Client: The target is a bacterial transcriptional activator domain-containing protein from Streptomyces: MRCDWTHFLQLVERALPAGPAGLPDLEEALSLVRGRPFGGAPLPWAEPYQQEMPTRIVDVAHTVATYRTASGPHQDLSAARRAVATGLDADQASELIYRDWCRLEHAAGNRQGLHTAITRVQPVNRELDCSLEAETEQLIKELLNDADRSAGRPL

The starting binder is an 86-residue miniprotein: SVEGLERKIEEAIDRLKELWVRLKSGSSKPSEEEFREPTEKIASYLKEGGGEKGELFSFVLKKLREKRKFFSKRYLKVLVIYLRRV

The two are predicted to dock like this:
Amino acid sequence: MRCDWTHFLQLVERALPAGPAGLPDLEEALSLVRGRPFGGAPLPWAEPYQQEMPTRIVDVAHTVATYRTASGPHQDLSAARRAVATGLDADQASELIYRDWCRLEHAAGNRQGLHTAITRVQPVNRELDCSLEAETEQLIKELLNDADRSAGRPL
Amino acid sequence: SVEGLERKIEEAIDRLKELWVRLKSGSSKPSEEEFREPTEKIASYLKEGGGEKGELFSFVLKKLREKRKFFSKRYLKVLVIYLRRV
Repeated sequence: MRCDWTHFLQLVERALPAGPAGLPDLEEALSLVRGRPFGGAPLPWAEPYQQEMPTRIVDVAHTVATYRTASGPHQDLSAARRAVATGLDADQASELIYRDWCRLEHAAGNRQGLHTAITRVQPVNRELDCSLEAETEQLIKELLNDADRSAGRPL
Repeated sequence: SVEGLERKIEEAIDRLKELWVRLKSGSSKPSEEEFREPTEKIASYLKEGGGEKGELFSFVLKKLREKRKFFSKRYLKVLVIYLRRV
């Protein structure tokens, strides 16, 4: 348990400064936490206190998803989805990772996947009468507007 | 009874609110166990509800919504996601 986290940190510390060249190490780091206790969903009693493990896992997942979604030689939308899944397992309330999920599905041209991600991020907010982060709302507006224009759908 | 479980759920939610008031006030910091205990009580009461679990969960949402300003938005999301899986 502690050994896997130490290994995770070692991989991440050397890989993050390397940019996209660090992707193999970042993806290995995510594999170490996938299906492990410290890679599980955040616990309510820990949430009032910031937890290093979920925060670091989310940061790495976001970095991998960003590189794997971006157009170019590193694009791999299946790898982006795996990173998003790991990030959401660590923090199911992370609007940062939901934004990554929306971006990858938009890049894939996957209208159903984009709507699924948008639908999944909203239910707790609507049930609790809470707003999304401004960045999340803006992204959803932009991606839905672009998707509707591409599909010829009336507004 | 459903009414009895609802009363116990509300007591546990009020305990969570009191812990958040303490946390925000800067007085003595609650422990994780102090947050865990009422959270697990709510989960237990939801399980005890059996076929009435949906009604009890709706009650949880109602009470959390009434008290939403005492909690962080992120905490409420994490709590609701955790309790929905029960």

What is the site like?

Consultant: One stretch of the target runs from P42 to P54, rich in prolines and aromatics and including acidic E47. The rest lies around A90 to E95 and V124 to C130, where hydrophobic residues mix with several more acids. The starting binder has no reliable pose. All structures and binding effects here are predictions and may be mistaken.

Client: What does E40L/L64R/I81V do to the binder?

Consultant: Computed binding goes down. These substitutions fall in helices 2, 3 and 4, removing an acid, adding a base and shortening a hydrophobic side chain. Neither version has a dependable pose, so contacts cannot explain the drop.

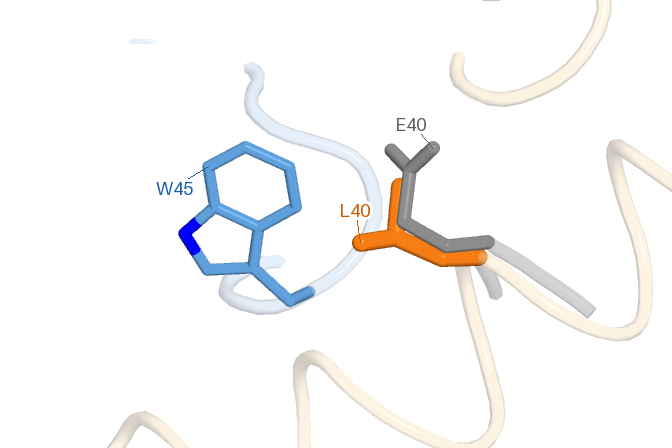
Binder substitution E40L near target W45, with the old side chain gray, the new one orange and target residues blue. Each close-up shows one of several predicted models, with close polar atoms joined by dashes; the text counts only contacts that most of the models share.

Client: And L61R/L76Y/V80W?

Consultant: Computed binding stays about level. A charge in helix 3 and two large aromatics in helix 4 leave the binder's placement unresolved, and the start remains the parent sequence.

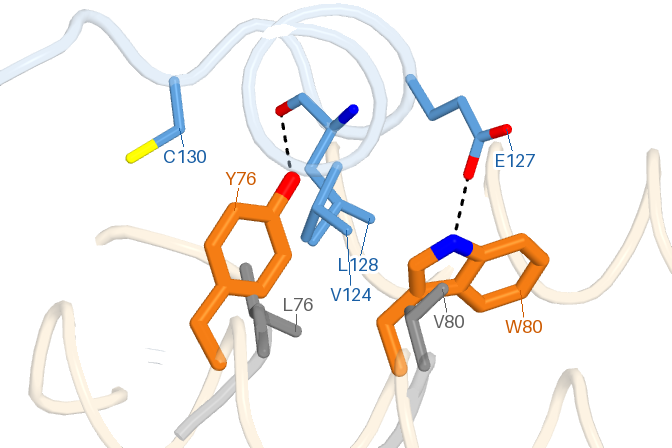
Binder substitutions V80W and L76Y with target V124, E127, L128 and C130.

Client: What about Y75D/L79I, both in helix 4?

Consultant: Again there is little change in computed binding. An aromatic becomes an acid and leucine becomes its isomer, but without a credible pose this says little about either position.

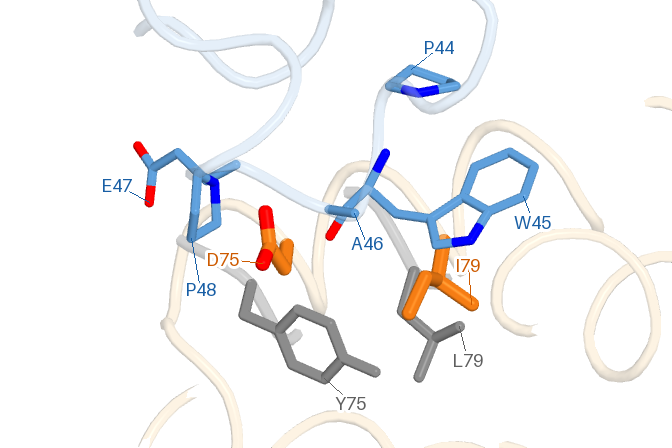
Binder substitutions Y75D and L79I beside target P44 through P48.

Client: How does K24F/K77L fare?

Consultant: Computed binding goes up, and this design becomes the parent sequence. A pose now emerges, with binder L77 in helix 4 grazing target A93 and L128, while F24 in helix 1 makes no consistent contact. Leucine plausibly suits those nonpolar neighbors better than lysine does, but the two substitutions arrive together and share the credit.

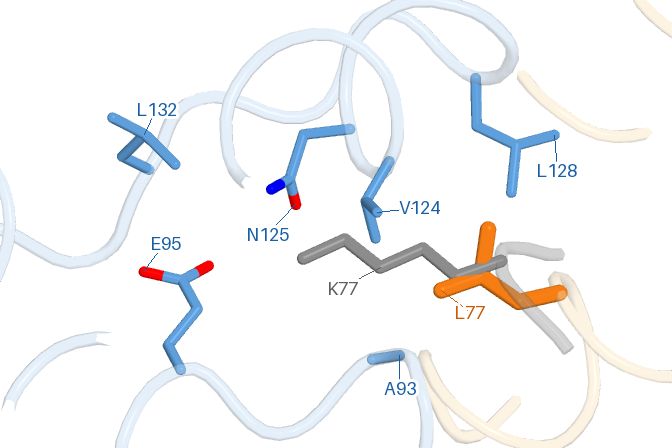
Binder substitution K77L among target A93, E95, V124, N125 and L128.

Client: What happens with E32D/R36P in helix 2?

Consultant: Computed binding goes down sharply. In the parent sequence, E32 lies against target A46 and Y49, and R36 against target W45; now the pose is no longer reliable. Proline may disrupt the helix, and aspartate has less reach than glutamate, so either could contribute.

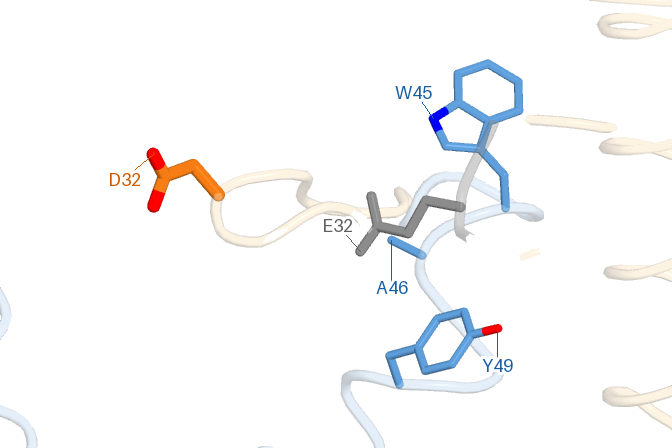
Binder substitution E32D with target W45, A46 and Y49.

Client: And R85K, near the end of helix 4?

Consultant: It leaves computed binding essentially unchanged. Both basic side chains only brush target A41, suggesting a peripheral position. Binder L23 picks up target Y49 and binder R68 picks up target D129, without a net benefit, so the parent sequence stays.

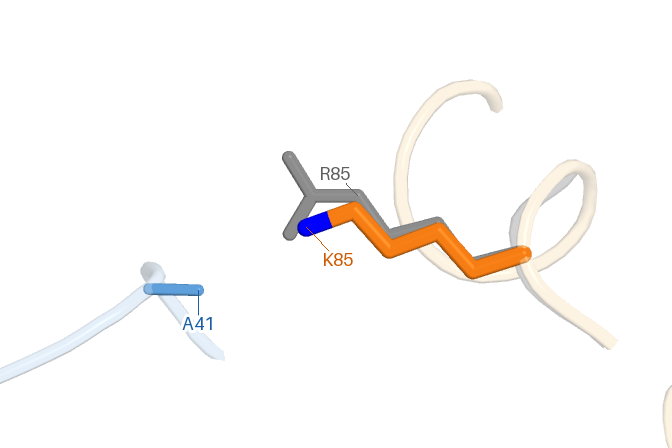
Binder substitution R85K near target A41.

Client: What does L61M/R74T/R84Q give?

Consultant: Down goes computed binding, and the pose becomes uncertain. In the parent sequence, R74 rests against target P54 and forms salt bridges with target E47 and D91. Binder R84 pairs with target E127, while binder L61 only skims target E127 and L128. Removing two positive charges from an acidic surface is a likely cause, though no substitution is isolated.

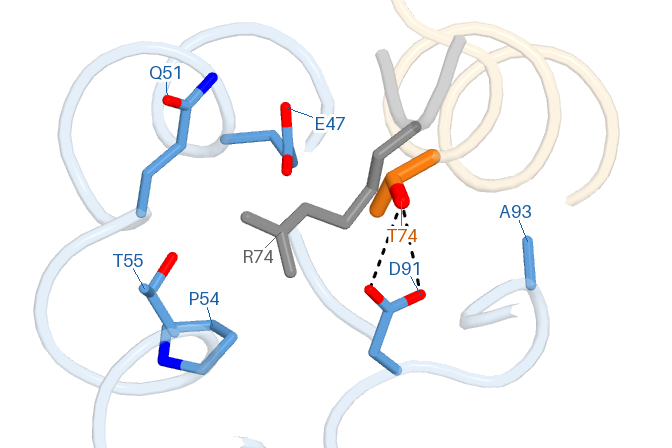
Binder substitution R74T with target E47, Q51, P54 and D91.

Client: How about E40F in helix 2?

Consultant: Computed binding barely moves. Phenylalanine lies against target W45 just as glutamate does, so an aromatic partner for that tryptophan brings no evident advantage here. Small contacts shift elsewhere, and the parent sequence keeps E40.

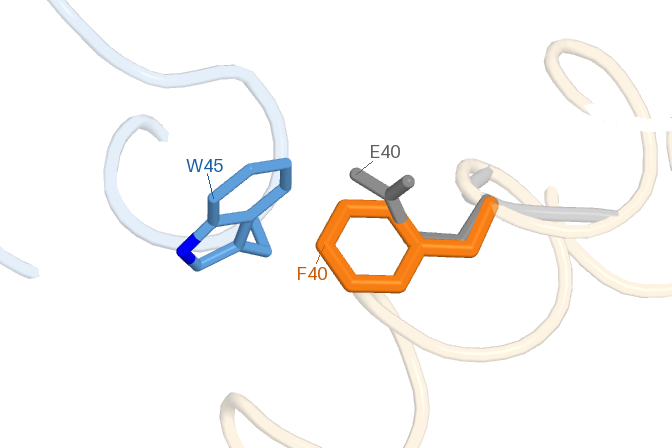
Binder substitution E40F beside target W45.

Client: And Y82F in helix 4?

Consultant: The design holds about the same computed binding. Either ring sits against target P44 and W45, which suggests that the ring does the work and the hydroxyl is dispensable. Y82 stays.

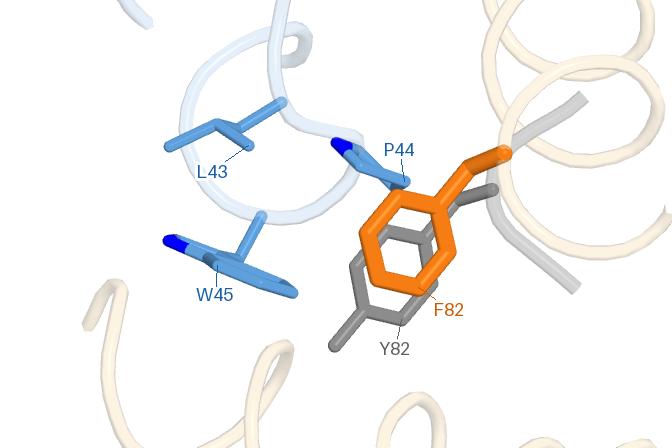
Binder substitution Y82F with target L43, P44 and W45.

Client: What comes of Y75W/L76K?

Consultant: No real change in computed binding, so neither is kept. Binder W75 retains tyrosine's contacts with target E47 and P48, and swaps packing on target P44 for a hydrogen bond to its backbone. Binder K76 meets target L128 as leucine does, presumably through the hydrocarbon part of its side chain.

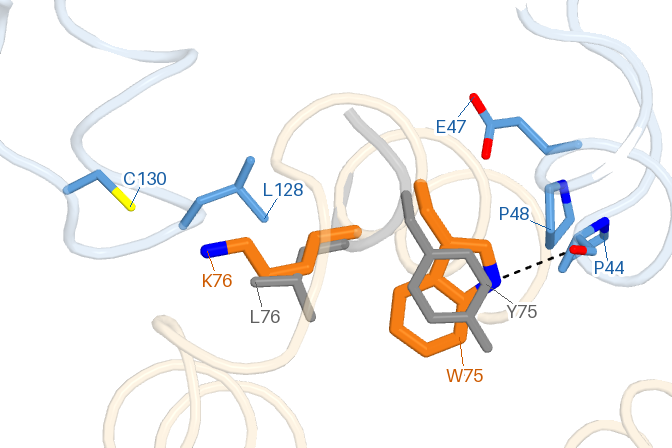
Binder substitutions Y75W and L76K with target P44, E47, P48 and L128.

Client: What about I81R, also in helix 4?

Consultant: Computed binding goes up by a large margin, making this the new parent sequence. Isoleucine has no steady partner, whereas arginine lies against target E127 and forms a salt bridge with it. Its length and charge appear well matched to that acid. The interface also rearranges: binder K73 gains a hydrogen bond to the backbone of target A93, while binder R74 and R84 lose their salt bridges to target D91 and E127, respectively.

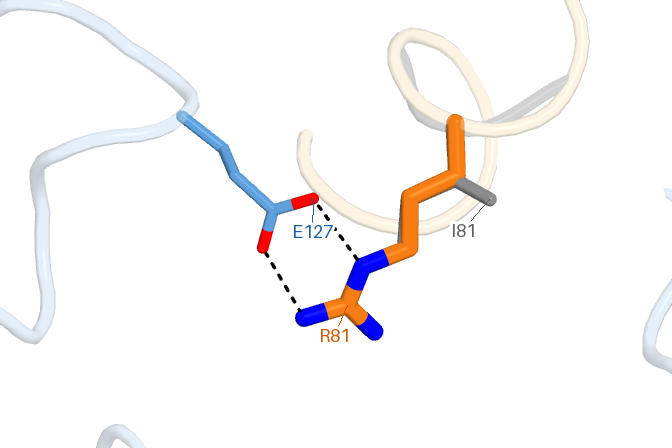
Binder substitution I81R beside target E127.

Client: How does R36H do?

Consultant: With histidine there, computed binding goes down. It still touches target W45, but binder E40 loses its contact with that ring, and binder K73 loses its bond to target A93. A long, positive side chain may suit tryptophan better than a short, mostly neutral one, though the contacts explain this only partly.

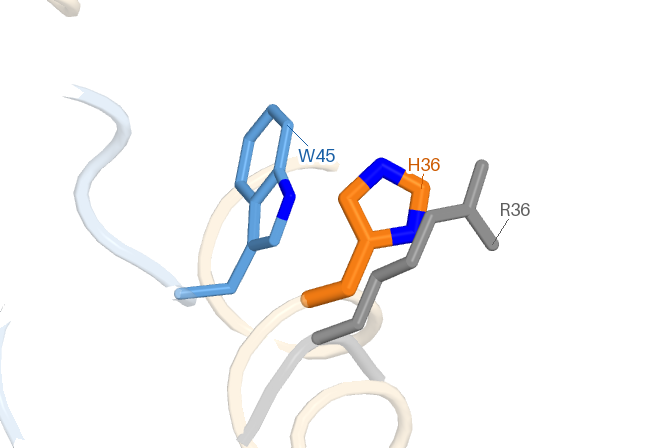
Binder substitution R36H beside target W45.

Client: And V78L/Y82H/R84H?

Consultant: Computed binding goes down steeply, and no trustworthy pose remains. In the parent sequence, V78 nestles among target P42, L43, P44 and E47, Y82 covers target P44 and W45, and R84 just reaches target E127. Leucine may crowd the valine's space, and histidine at 82 offers a smaller, more polar ring, but their effects cannot be separated.

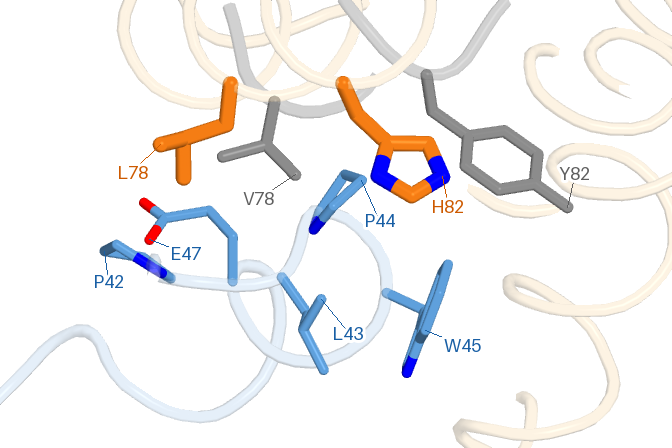
Binder substitutions V78L and Y82H with target P42 through W45 and E47.

Client: What is the result for W20Y/R36K/L76R?

Consultant: Up goes computed binding, and all three enter the parent sequence. In helix 1, Y20 keeps tryptophan's contact with target P48 and hydrogen-bonds to target Q51, where tryptophan only packs. Binder K36 stays on target W45, and binder R76 on target L128. Binder F24 and L61 also settle against target Q51 and L128, respectively. The new hydrogen bond is one possible reason, but the gain belongs to the set.

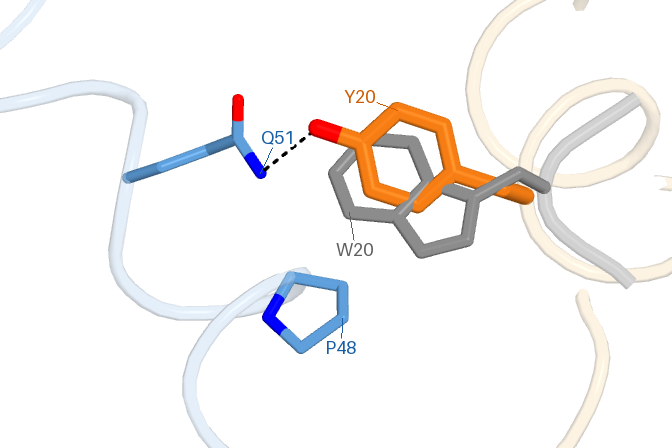
Binder substitution W20Y with target P48 and Q51.

Client: What about E32F/R65S/R81I?

Consultant: This sends computed binding down a long way. Binder F32 keeps only target Y49, letting go of W45 and A46. In helix 3, serine loses R65's salt bridge and backbone hydrogen bond to target D129, along with its contact with target C130. Binder I81 gives up the salt bridge to target E127. That reverses a substitution that helps greatly on its own, so it probably accounts for part of the loss.

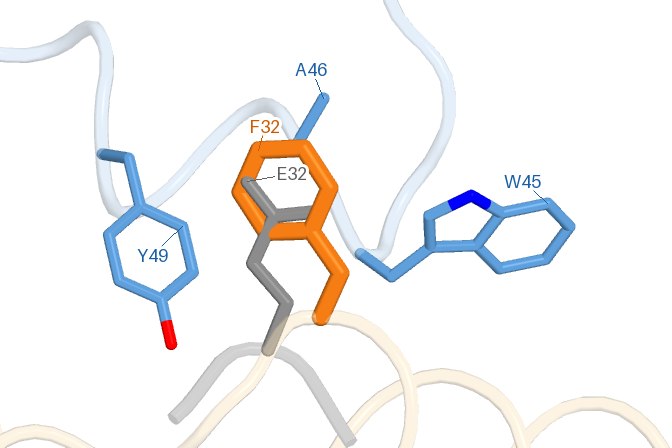
Binder substitution E32F with target W45, A46 and Y49.

Client: And E32D/R74Y?

Consultant: Computed binding goes down heavily. Binder Y74 still meets target P54 but lacks arginine's salt bridge to target E47 and its hydrogen bond to the backbone of target A90. Binder D32 gains a backbone hydrogen bond to target E47 but leaves target Y49, and binder Y20 and L23 lose contacts too. Both designs replacing R74 decline, as do all those replacing E32, though neither position changes alone.

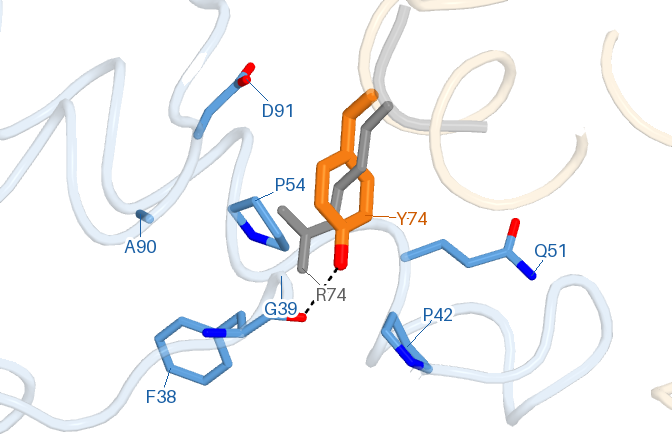
Binder substitution R74Y with target P42, Q51, P54, A90 and D91.

Client: How does L61F/R81W turn out?

Consultant: The design takes computed binding far down. Binder F61 shifts from target L128 to E127, and binder V80 also loses L128. Binder W81 touches target A41 and Q92 and hydrogen-bonds to E127, but cannot form a salt bridge. Bulk seems a poor replacement for that charge, although disturbed packing around target L128 may matter as well.

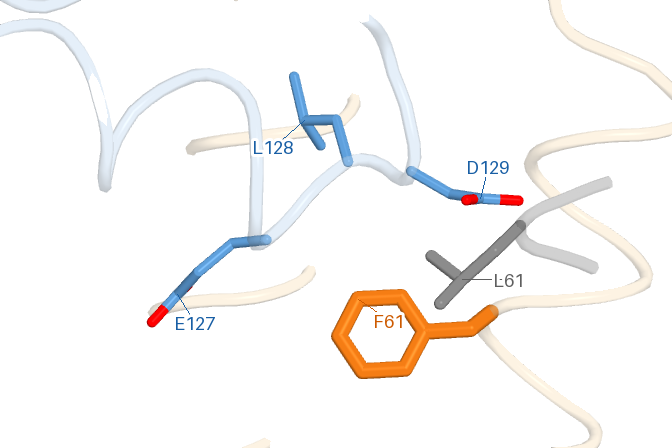
Binder substitution L61F with target E127, L128 and D129.

Client: Which design is best overall?

Consultant: The one carrying W20Y/K24F/R36K/L76R/K77L/I81R, with a confidently modelled interface and computed binding far above the start: SVEGLERKIEEAIDRLKELYVRLFSGSSKPSEEEFKEPTEKIASYLKEGGGEKGELFSFVLKKLREKRKFFSKRYRLVLVRYLRRV

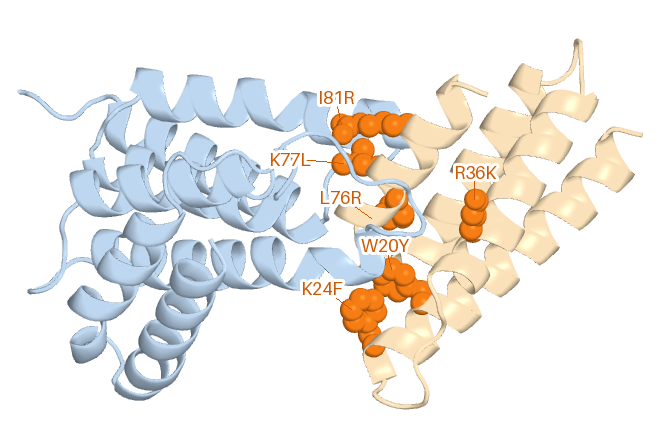
The final complex, with the target pale blue, the binder pale orange and side chains that differ from the start as orange spheres.

Client: So what does this target want from a binder?

Consultant: The predictions favor long, basic side chains facing its acids. The clearest case is binder R81 against target E127, which binder R84 also reaches. Binder R74 pairs with target E47, binder R65 with target D129, and binder K73 with target E95.

They also favor close packing on two nonpolar patches. Target L128 is surrounded by binder L61, L77, V80 and the stems of K73 and R76. Target P44, W45, P48 and Y49 are covered by binder Y20, L23, F24, E32, F35, Y75, V78 and Y82, though several of these roles rest on modelled contacts alone. The best design has tyrosine at binder position 20 to bond with target Q51, and lysine at 36 against target W45. Binder positions 40 and 85 tolerate the substitutions tried, and 82 accepts phenylalanine.

The predictions argue against histidine at binder position 36 and against losing arginine at 81. With less certainty, because the substitutions come in groups, they also disfavor removing R65 or R74, replacing E32, putting proline at 36, enlarging L61 or V78, and placing histidine at 82.